Substitutions in an antibody Fv against prefoldin subunit 5

The target is prefoldin subunit 5 (PFD5) from Arabidopsis thaliana: MASSSSRGEMEKMGIDQLKALKEQADLEVNLLQDSLNNIRTATVRLDAAAAALNDLSLRPQGKKMLVPLTASLYVPGTLDEADKVLVDIGTGYFIEKTMDDGKDYCQRKINLLKSNFDQLFEVAAKKKSVADEAGMVLQAKVKQLTAATTS

The starting Fv has heavy (H:) and light (L:) chains, each numbered sequentially: VH: EVQLVESGGGLVRPGRSLRLSCTVSGFTFGDYAMSWVRQAPGKGLEWISFIRSKTYGGYTYYAASVKGRFTISRDDSKNIAYLQMNSLKTEDTAVYYCARDETYGIYWEGYFDLWGQGTTVTVSS VL: DIQMTQSPSSLSASVGDRVTITCRTSQGISDALAWYQQKPGKAPKLLIFDASSLESGVPSRFSGSGSGTVFTLTISSLQPEDFAAYYCQQFNSYPLTFGQGTRLEIK

Predicted complex (target, then binder):
Amino acid sequence: MASSSSRGEMEKMGIDQLKALKEQADLEVNLLQDSLNNIRTATVRLDAAAAALNDLSLRPQGKKMLVPLTASLYVPGTLDEADKVLVDIGTGYFIEKTMDDGKDYCQRKINLLKSNFDQLFEVAAKKKSVADEAGMVLQAKVKQLTAATTS
Amino acid sequence: EVQLVESGGGLVRPGRSLRLSCTVSGFTFGDYAMSWVRQAPGKGLEWISFIRSKTYGGYTYYAASVKGRFTISRDDSKNIAYLQMNSLKTEDTAVYYCARDETYGIYWEGYFDLWGQGTTVTVSS
Amino acid sequence: DIQMTQSPSSLSASVGDRVTITCRTSQGISDALAWYQQKPGKAPKLLIFDASSLESGVPSRFSGSGSGTVFTLTISSLQPEDFAAYYCQQFNSYPLTFGQGTRLEIK
Repeated sequence: MASSSSRGEMEKMGIDQLKALKEQADLEVNLLQDSLNNIRTATVRLDAAAAALNDLSLRPQGKKMLVPLTASLYVPGTLDEADKVLVDIGTGYFIEKTMDDGKDYCQRKINLLKSNFDQLFEVAAKKKSVADEAGMVLQAKVKQLTAATTS
Repeated sequence: EVQLVESGGGLVRPGRSLRLSCTVSGFTFGDYAMSWVRQAPGKGLEWISFIRSKTYGGYTYYAASVKGRFTISRDDSKNIAYLQMNSLKTEDTAVYYCARDETYGIYWEGYFDLWGQGTTVTVSS
Repeated sequence: DIQMTQSPSSLSASVGDRVTITCRTSQGISDALAWYQQKPGKAPKLLIFDASSLESGVPSRFSGSGSGTVFTLTISSLQPEDFAAYYCQQFNSYPLTFGQGTRLEIK
């Protein structure tokens, strides 16, 4: 990631340069926030799927009730084998897993998403800081210019 | 079709620089994370760097063996990934592969379903 | 860093044999393991991901198993085109790491 300008370096920039910097930073922050929201949503769905798989694995053989539990976990009304499920991998494709393998898969994906969220959040926070600082310097420059011309 | 083509390898003396290119065709390059993986003569594979899509901040990561000397970048408008290699050492002698990271939406997994043919970098006095 | 150790480092086998290659990790990686085949002078080719999932277009004689710290790649009936080097790779955490490789030779 390229370094952000410091406040002192921003104060050397012209008004048009600051506007362009702020506009680009704002756009990038919006895209990153959308990506963060997507990660959060997927994490919630996987948490729900893992919980449902845990509940299913606690049931005795022959007494199972197979229902759709979440958007990420789809269990057909009839299984060929009582210990297998179809897992939504988030692309519209489903893969067959044992219940234990499905729980492990969900947990690994949750851990991956948590790590990805943390990294992306840090990038978004830094970019937001650049946008906010550019906005503050821009406002100060406009105010100084306006004061100079009305005096 | 779908392919990755590396270029820019060659013979270079220690301490010099070289830039590798990975030209992408047949898929939407901007959606994928990309990695560089190298293989020294007669040796195994070593992952050295990745770059994420710009949608996910263009985040880069480097193996300790190259951190501070190599820089990965991408130009999505040209469908090219780059590896800038500075301060080259004899230990950097290898075939360099670019590889596509398998990606499922917001997952960038870290295993590679598509590889280029490789480009050879030889660093010797 | 997660260390990956393959065994054996090389082996010889005949066409039709069942071959097993083992990959051990220095810490648990759940099922975040891939297997690659590399023929001389060629790029690696993905065979298995998520420890046991077969990549599209890979023959069904290849299979993977394992979880945690011990993983295996099995070729159920060795064919002449399977003569290659094989690598395991973890993708649980960065840096991504590969095993040292296993060279499979016919005979």

Nothing here was measured, and every structure and effect on binding is a model's prediction.

Trial 1 makes L:I29D in CDR-L1, and the ranking is essentially unchanged. A hydrophobic side chain becomes an acid, but neither version can be placed reliably on the target, so there are no contacts to compare. The starting design remains the current lead.

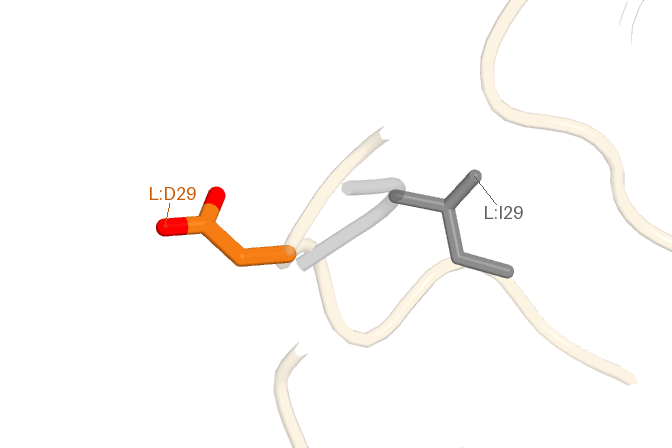
L:I29D, with the old binder laid onto the new pose, shows the old side chain in gray and the new in orange; target residues, blue in close-ups, are too distant to appear. Each close-up shows one of several predicted models, with close polar atoms joined by dashes; the description keeps to bonds found in a majority of the models.

Trial 2 tests L:S53I in CDR-L2, which is expected neither to help nor to hurt. Trading a small hydroxyl for a branched hydrocarbon leaves the docking uncertain, and the substitution is dropped.

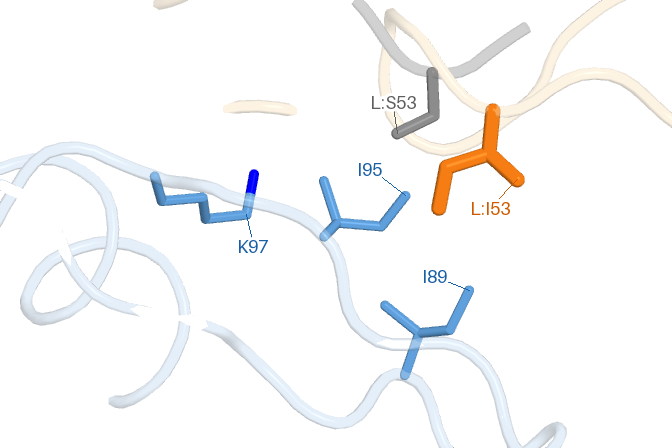
L:S53I with target Ile89, Ile95 and Lys97.

Trial 3 pairs H:A33Y in CDR-H1 with H:T55A in CDR-H2 and ranks about the same. Adding an aromatic ring to one loop and trimming a side chain in the other still yields no dependable pose. Neither is kept.

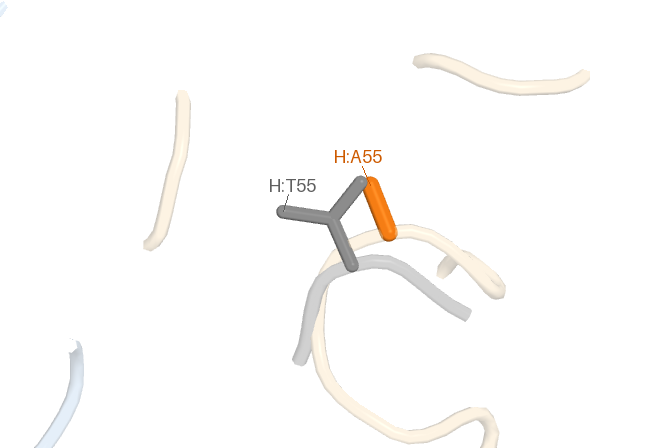
H:T55A, with the old binder laid onto the new pose and no target residue within drawing range.

Trial 4 introduces H:Y104E in CDR-H3, which is predicted to improve binding. The Fv can now be placed on the target, yet H:Glu104 makes no consistent contact with it, so the contacts do not explain why an acid does better than the ring here. This design becomes the current lead.

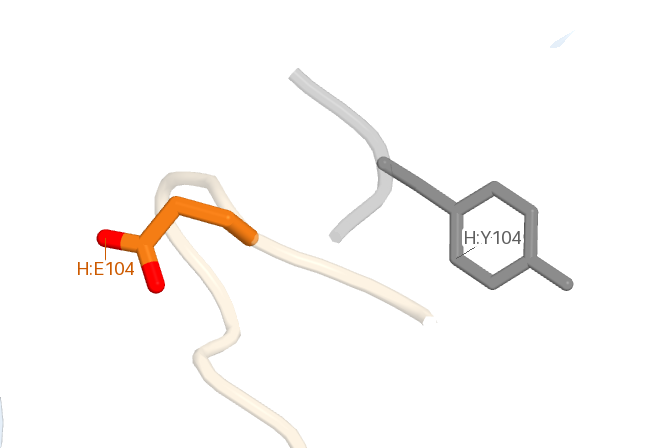
H:Y104E, with the old binder overlaid on the new pose and no target residue near enough to show.

Trial 5 makes L:D31F in CDR-L1, leaving predicted binding about where it was. L:Asp31 forms salt bridges with target Lys97 and Arg108, whereas the phenylalanine rests against Lys97 and Asp101. Among other adjustments, L:Ser30 gains a hydrogen bond to target Asp104 and H:Tyr59 loses contact with target Val123. The new interactions may simply offset the lost ones. The current lead stands.

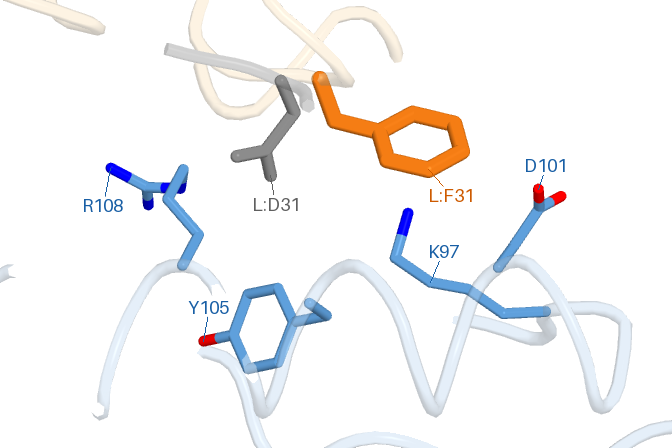
L:D31F with target Lys97, Asp101, Tyr105 and Arg108.

Trial 6 tries L:D31S, and it ranks level with the current lead. Serine gives up the salt bridges and only grazes target Asp104, Tyr105 and Arg108. Since an acid, an aromatic and a small polar residue all fare alike, this position seems to contribute little, perhaps because water competes for its charge pairs. L:Asp31 stays.

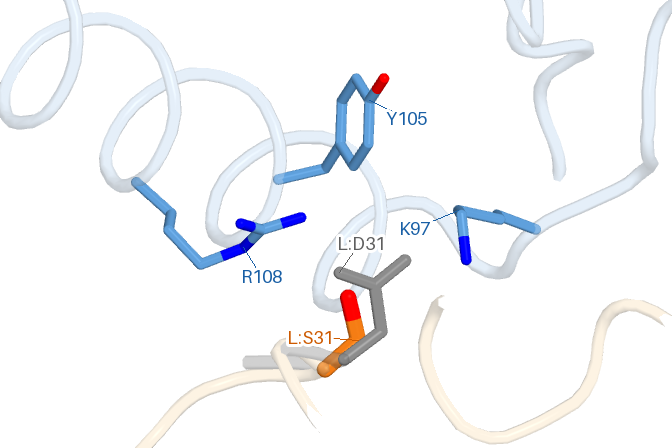
L:D31S beside target Lys97, Tyr105 and Arg108.

Trial 7 combines H:Y59I in CDR-H2 with H:Y61E in the adjoining framework, and the pair is expected to help. Isoleucine lies against target Gln119 and Val123, as the tyrosine did. H:Glu61 just reaches target Gln119, where H:Tyr61 had no lasting contact. Elsewhere, H:Tyr56 gains packing with target Ile39, and H:Ile106 with target Asn38. A more compact hydrophobic residue may let the loops settle closer to the helices, though neither substitution can be credited alone. Both are carried forward.

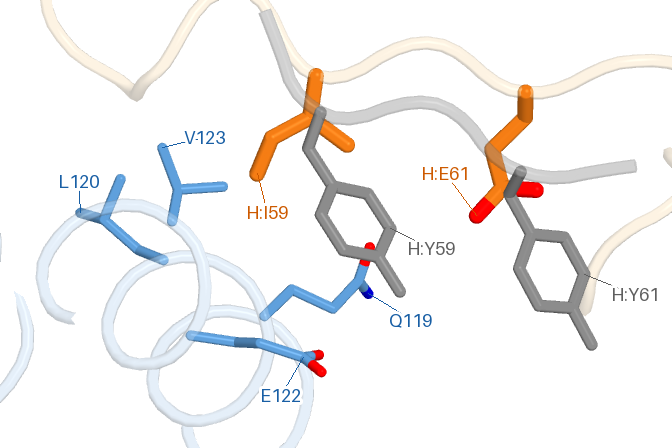
H:Y59I and H:Y61E with target Gln119, Leu120, Glu122 and Val123.

Trial 8 makes H:I106T, H:Y107V and H:W108Q in CDR-H3, plus L:A32I in CDR-L1, and ranks far worse. H:Ile106 had covered target Asn38, Ile39 and Leu113; threonine retains only Leu113. H:Tyr107 had lain across target Lys109, Leu112 and Leu113; valine meets Ile39 and Asn116 instead. Both positions lose their backbone hydrogen bonds to target Asn116, and H:Gln108 merely brushes that residue where tryptophan packed against it. L:Ile32 contacts target Arg108, as alanine did.

The pose also shifts, breaking the salt bridges from H:Glu109 and L:Asp50 to target Arg108 and from L:Asp31 to target Lys97. The bulky CDR-H3 residues probably anchor the Fv as a group, although their separate roles are unresolved. The whole set is discarded.

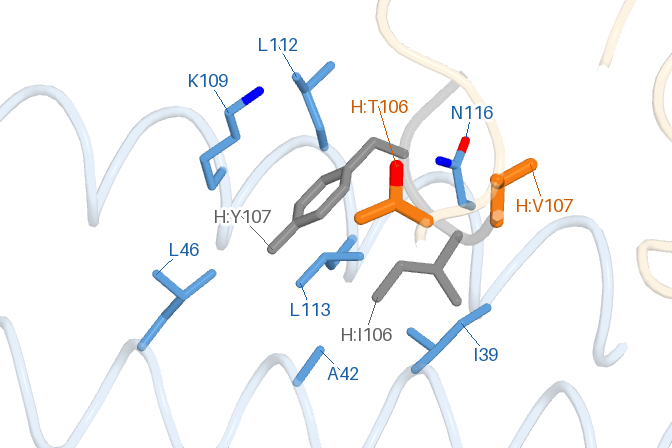
H:Y107V and H:I106T among target Ile39, Ala42, Leu46, Lys109, Leu112, Leu113 and Asn116.

Trial 9 joins H:G57M in CDR-H2 with L:S30W in CDR-L1 and is predicted to impair binding. The small residues only skimmed the surface, while methionine presses against target Leu32 and Val123, and tryptophan against Asp104, Gln107 and Arg108. H:Glu104 also gains a salt bridge to target Lys109. However, target Ser35 loses its backbone hydrogen bond with H:Thr55 and its packing with H:Tyr56, and H:Arg52 switches from target Asn116 to Gln119. The added bulk may disturb CDR-H2 more than its new contacts repay. Neither substitution is retained.

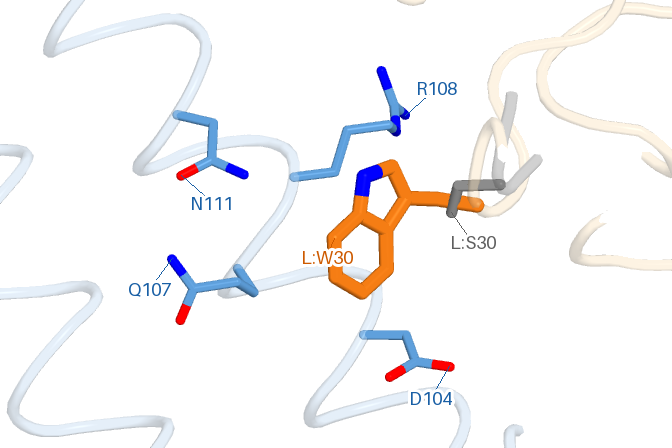
L:S30W with target Asp104, Gln107, Arg108 and Asn111.

Trial 10 brings together H:T55A, H:T103D, H:E104Y and L:D31S, and ranks slightly better. H:Ala55 preserves the backbone hydrogen bond to target Ser35, which needs no threonine side chain. In CDR-H3, position 103 has no stable contact before or after, but the restored H:Tyr104 packs against the target loop at Gly90 and Thr91 and hydrogen bonds to the Gly90 backbone. L:Ser31 surrenders its salt bridges, while L:Asp50 picks up target Lys97 and contacts Tyr105.

Removing this same tyrosine ranked better in trial 4, so its value may depend on the surrounding sequence, or the other substitutions may supply the small gain. All four enter the current lead.

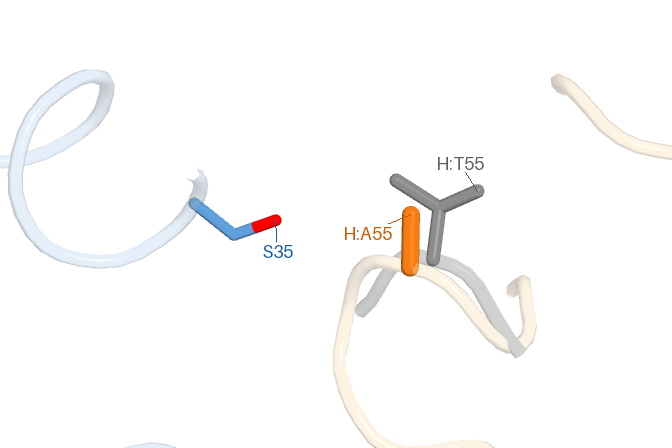
H:T55A beside target Ser35.

Trial 11 tests H:I59T with L:Y94W in CDR-L3, and the result probably ranks worse. Threonine, smaller and more polar, makes only glancing contact with target Gln119 and Val123, where isoleucine packed. Neither aromatic at L:94 engages the target consistently. Looser packing at H:59 is a plausible cause, and the current lead is unchanged.

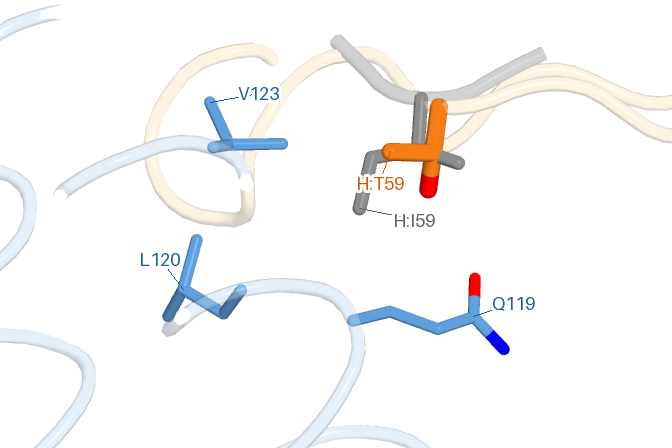
H:I59T with target Gln119, Leu120 and Val123.

Trial 12 couples H:I59T with H:Y107F, a combination expected to hurt a great deal. H:Thr59 keeps target Gln119 but loses Val123. Phenylalanine, lacking the tyrosine hydroxyl, retains target Lys109 and Leu113 and reaches Ala42 and Leu46, but gives up Leu112 and the backbone hydrogen bond to Asn116. H:Tyr56 also loses its hydrogen bond to target Asn38. The hydroxyl may help position the ring, though its effect cannot be separated from that of H:I59T. Both are dropped.

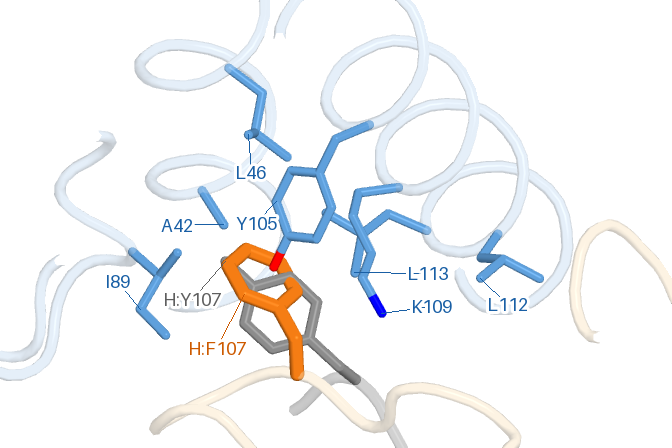
H:Y107F among target Ala42, Leu46, Ile89, Tyr105, Lys109, Leu112 and Leu113.

Trial 13 makes H:G30S and H:D31Y in CDR-H1 along with H:I59T, and is predicted to impair binding. The CDR-H1 positions form no persistent contacts in either version, and threonine again loses target Val123. CDR-H3 rearranges: H:Tyr104 exchanges target Thr91 for Tyr93, H:Tyr107 gains contact with target Ile89, and H:Ile106 loses its backbone hydrogen bond to target Asn116. The losses along the helix seem to outweigh the gains, and nothing is kept.

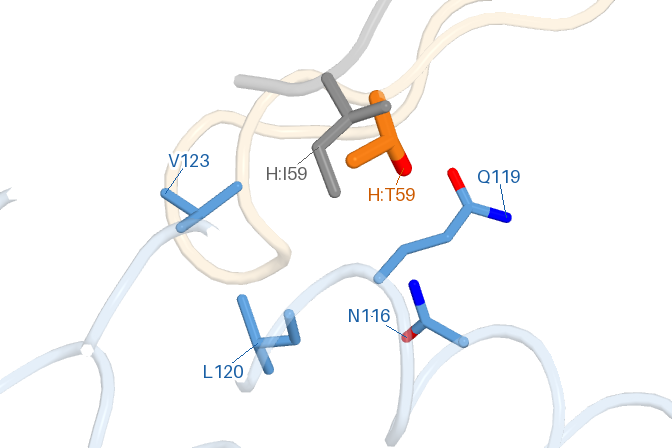
H:I59T with target Asn116, Gln119, Leu120 and Val123.

Trial 14 pairs H:I59T with L:S30R and ranks far worse. Where serine hardly met the target, arginine forms a salt bridge with Asp104 and a hydrogen bond to Gln107. H:Thr59 hydrogen bonds to target Asn116 and sits against Gln119 and Leu120, leaving Val123. The pose moves, however, separating H:Tyr56 from target Ser35 and Asn38, and H:Tyr104 from target Thr91. Attractive local contacts apparently come at the expense of the wider fit, and the pair is discarded.

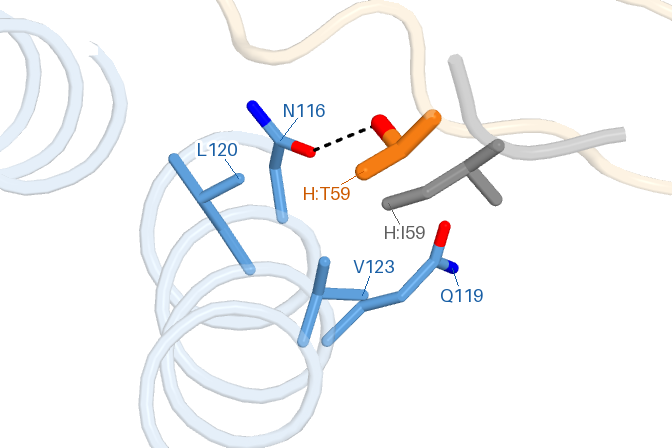
H:I59T alongside target Asn116, Gln119, Leu120 and Val123.

The best design overall is that of trial 10, which ranks far better than the start and has a moderately confident predicted interface. It carries H:T55A, H:Y59I, H:Y61E, H:T103D and L:D31S, with H:Tyr104 back as it began.

Its sequence is: VH: EVQLVESGGGLVRPGRSLRLSCTVSGFTFGDYAMSWVRQAPGKGLEWISFIRSKAYGGITEYAASVKGRFTISRDDSKNIAYLQMNSLKTEDTAVYYCARDEDYGIYWEGYFDLWGQGTTVTVSS VL: DIQMTQSPSSLSASVGDRVTITCRTSQGISSALAWYQQKPGKAPKLLIFDASSLESGVPSRFSGSGSGTVFTLTISSLQPEDFAAYYCQQFNSYPLTFGQGTRLEIK

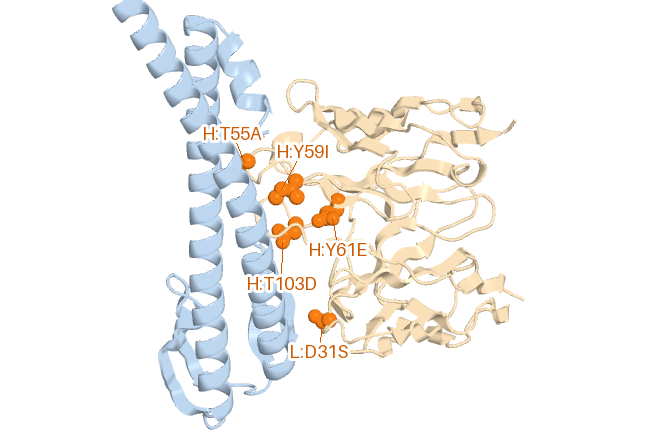
The final complex, with the target pale blue, the binder pale orange and side chains that differ from the start as orange spheres.

Against this target, the predictions favor large hydrophobic and aromatic side chains in CDR-H3. H:Ile106 covers target Asn38 and Ile39, and H:Tyr107 covers Lys109, Leu112 and Leu113. Their backbones hydrogen bond to target Asn116, against which H:Trp108 rests, while H:Tyr104 reaches the target's Gly90 loop. The basic patch of target Lys97, Arg108 and Lys109 suits acids at H:109 and L:50. Nearby, L:Ala32 meets target Arg108 and L:Phe49 meets target Ile89, whereas L:31 tolerates varied side chains.

In CDR-H2, the favored arrangement keeps the H:55 backbone at target Ser35, H:Tyr56 against Ser35, Asn38, Ile39 and Leu120, H:Arg52 bonded to Gln119, and a compact hydrophobic residue at H:59 against Gln119 and Val123. The predictions argue against threonine at H:59, shrinking H:106 to H:108, removing the H:Tyr107 hydroxyl, and adding bulk at H:57 or L:30, although each was tested only in combination. They favor preserving the fit of the heavy-chain loops over adding contacts that displace them.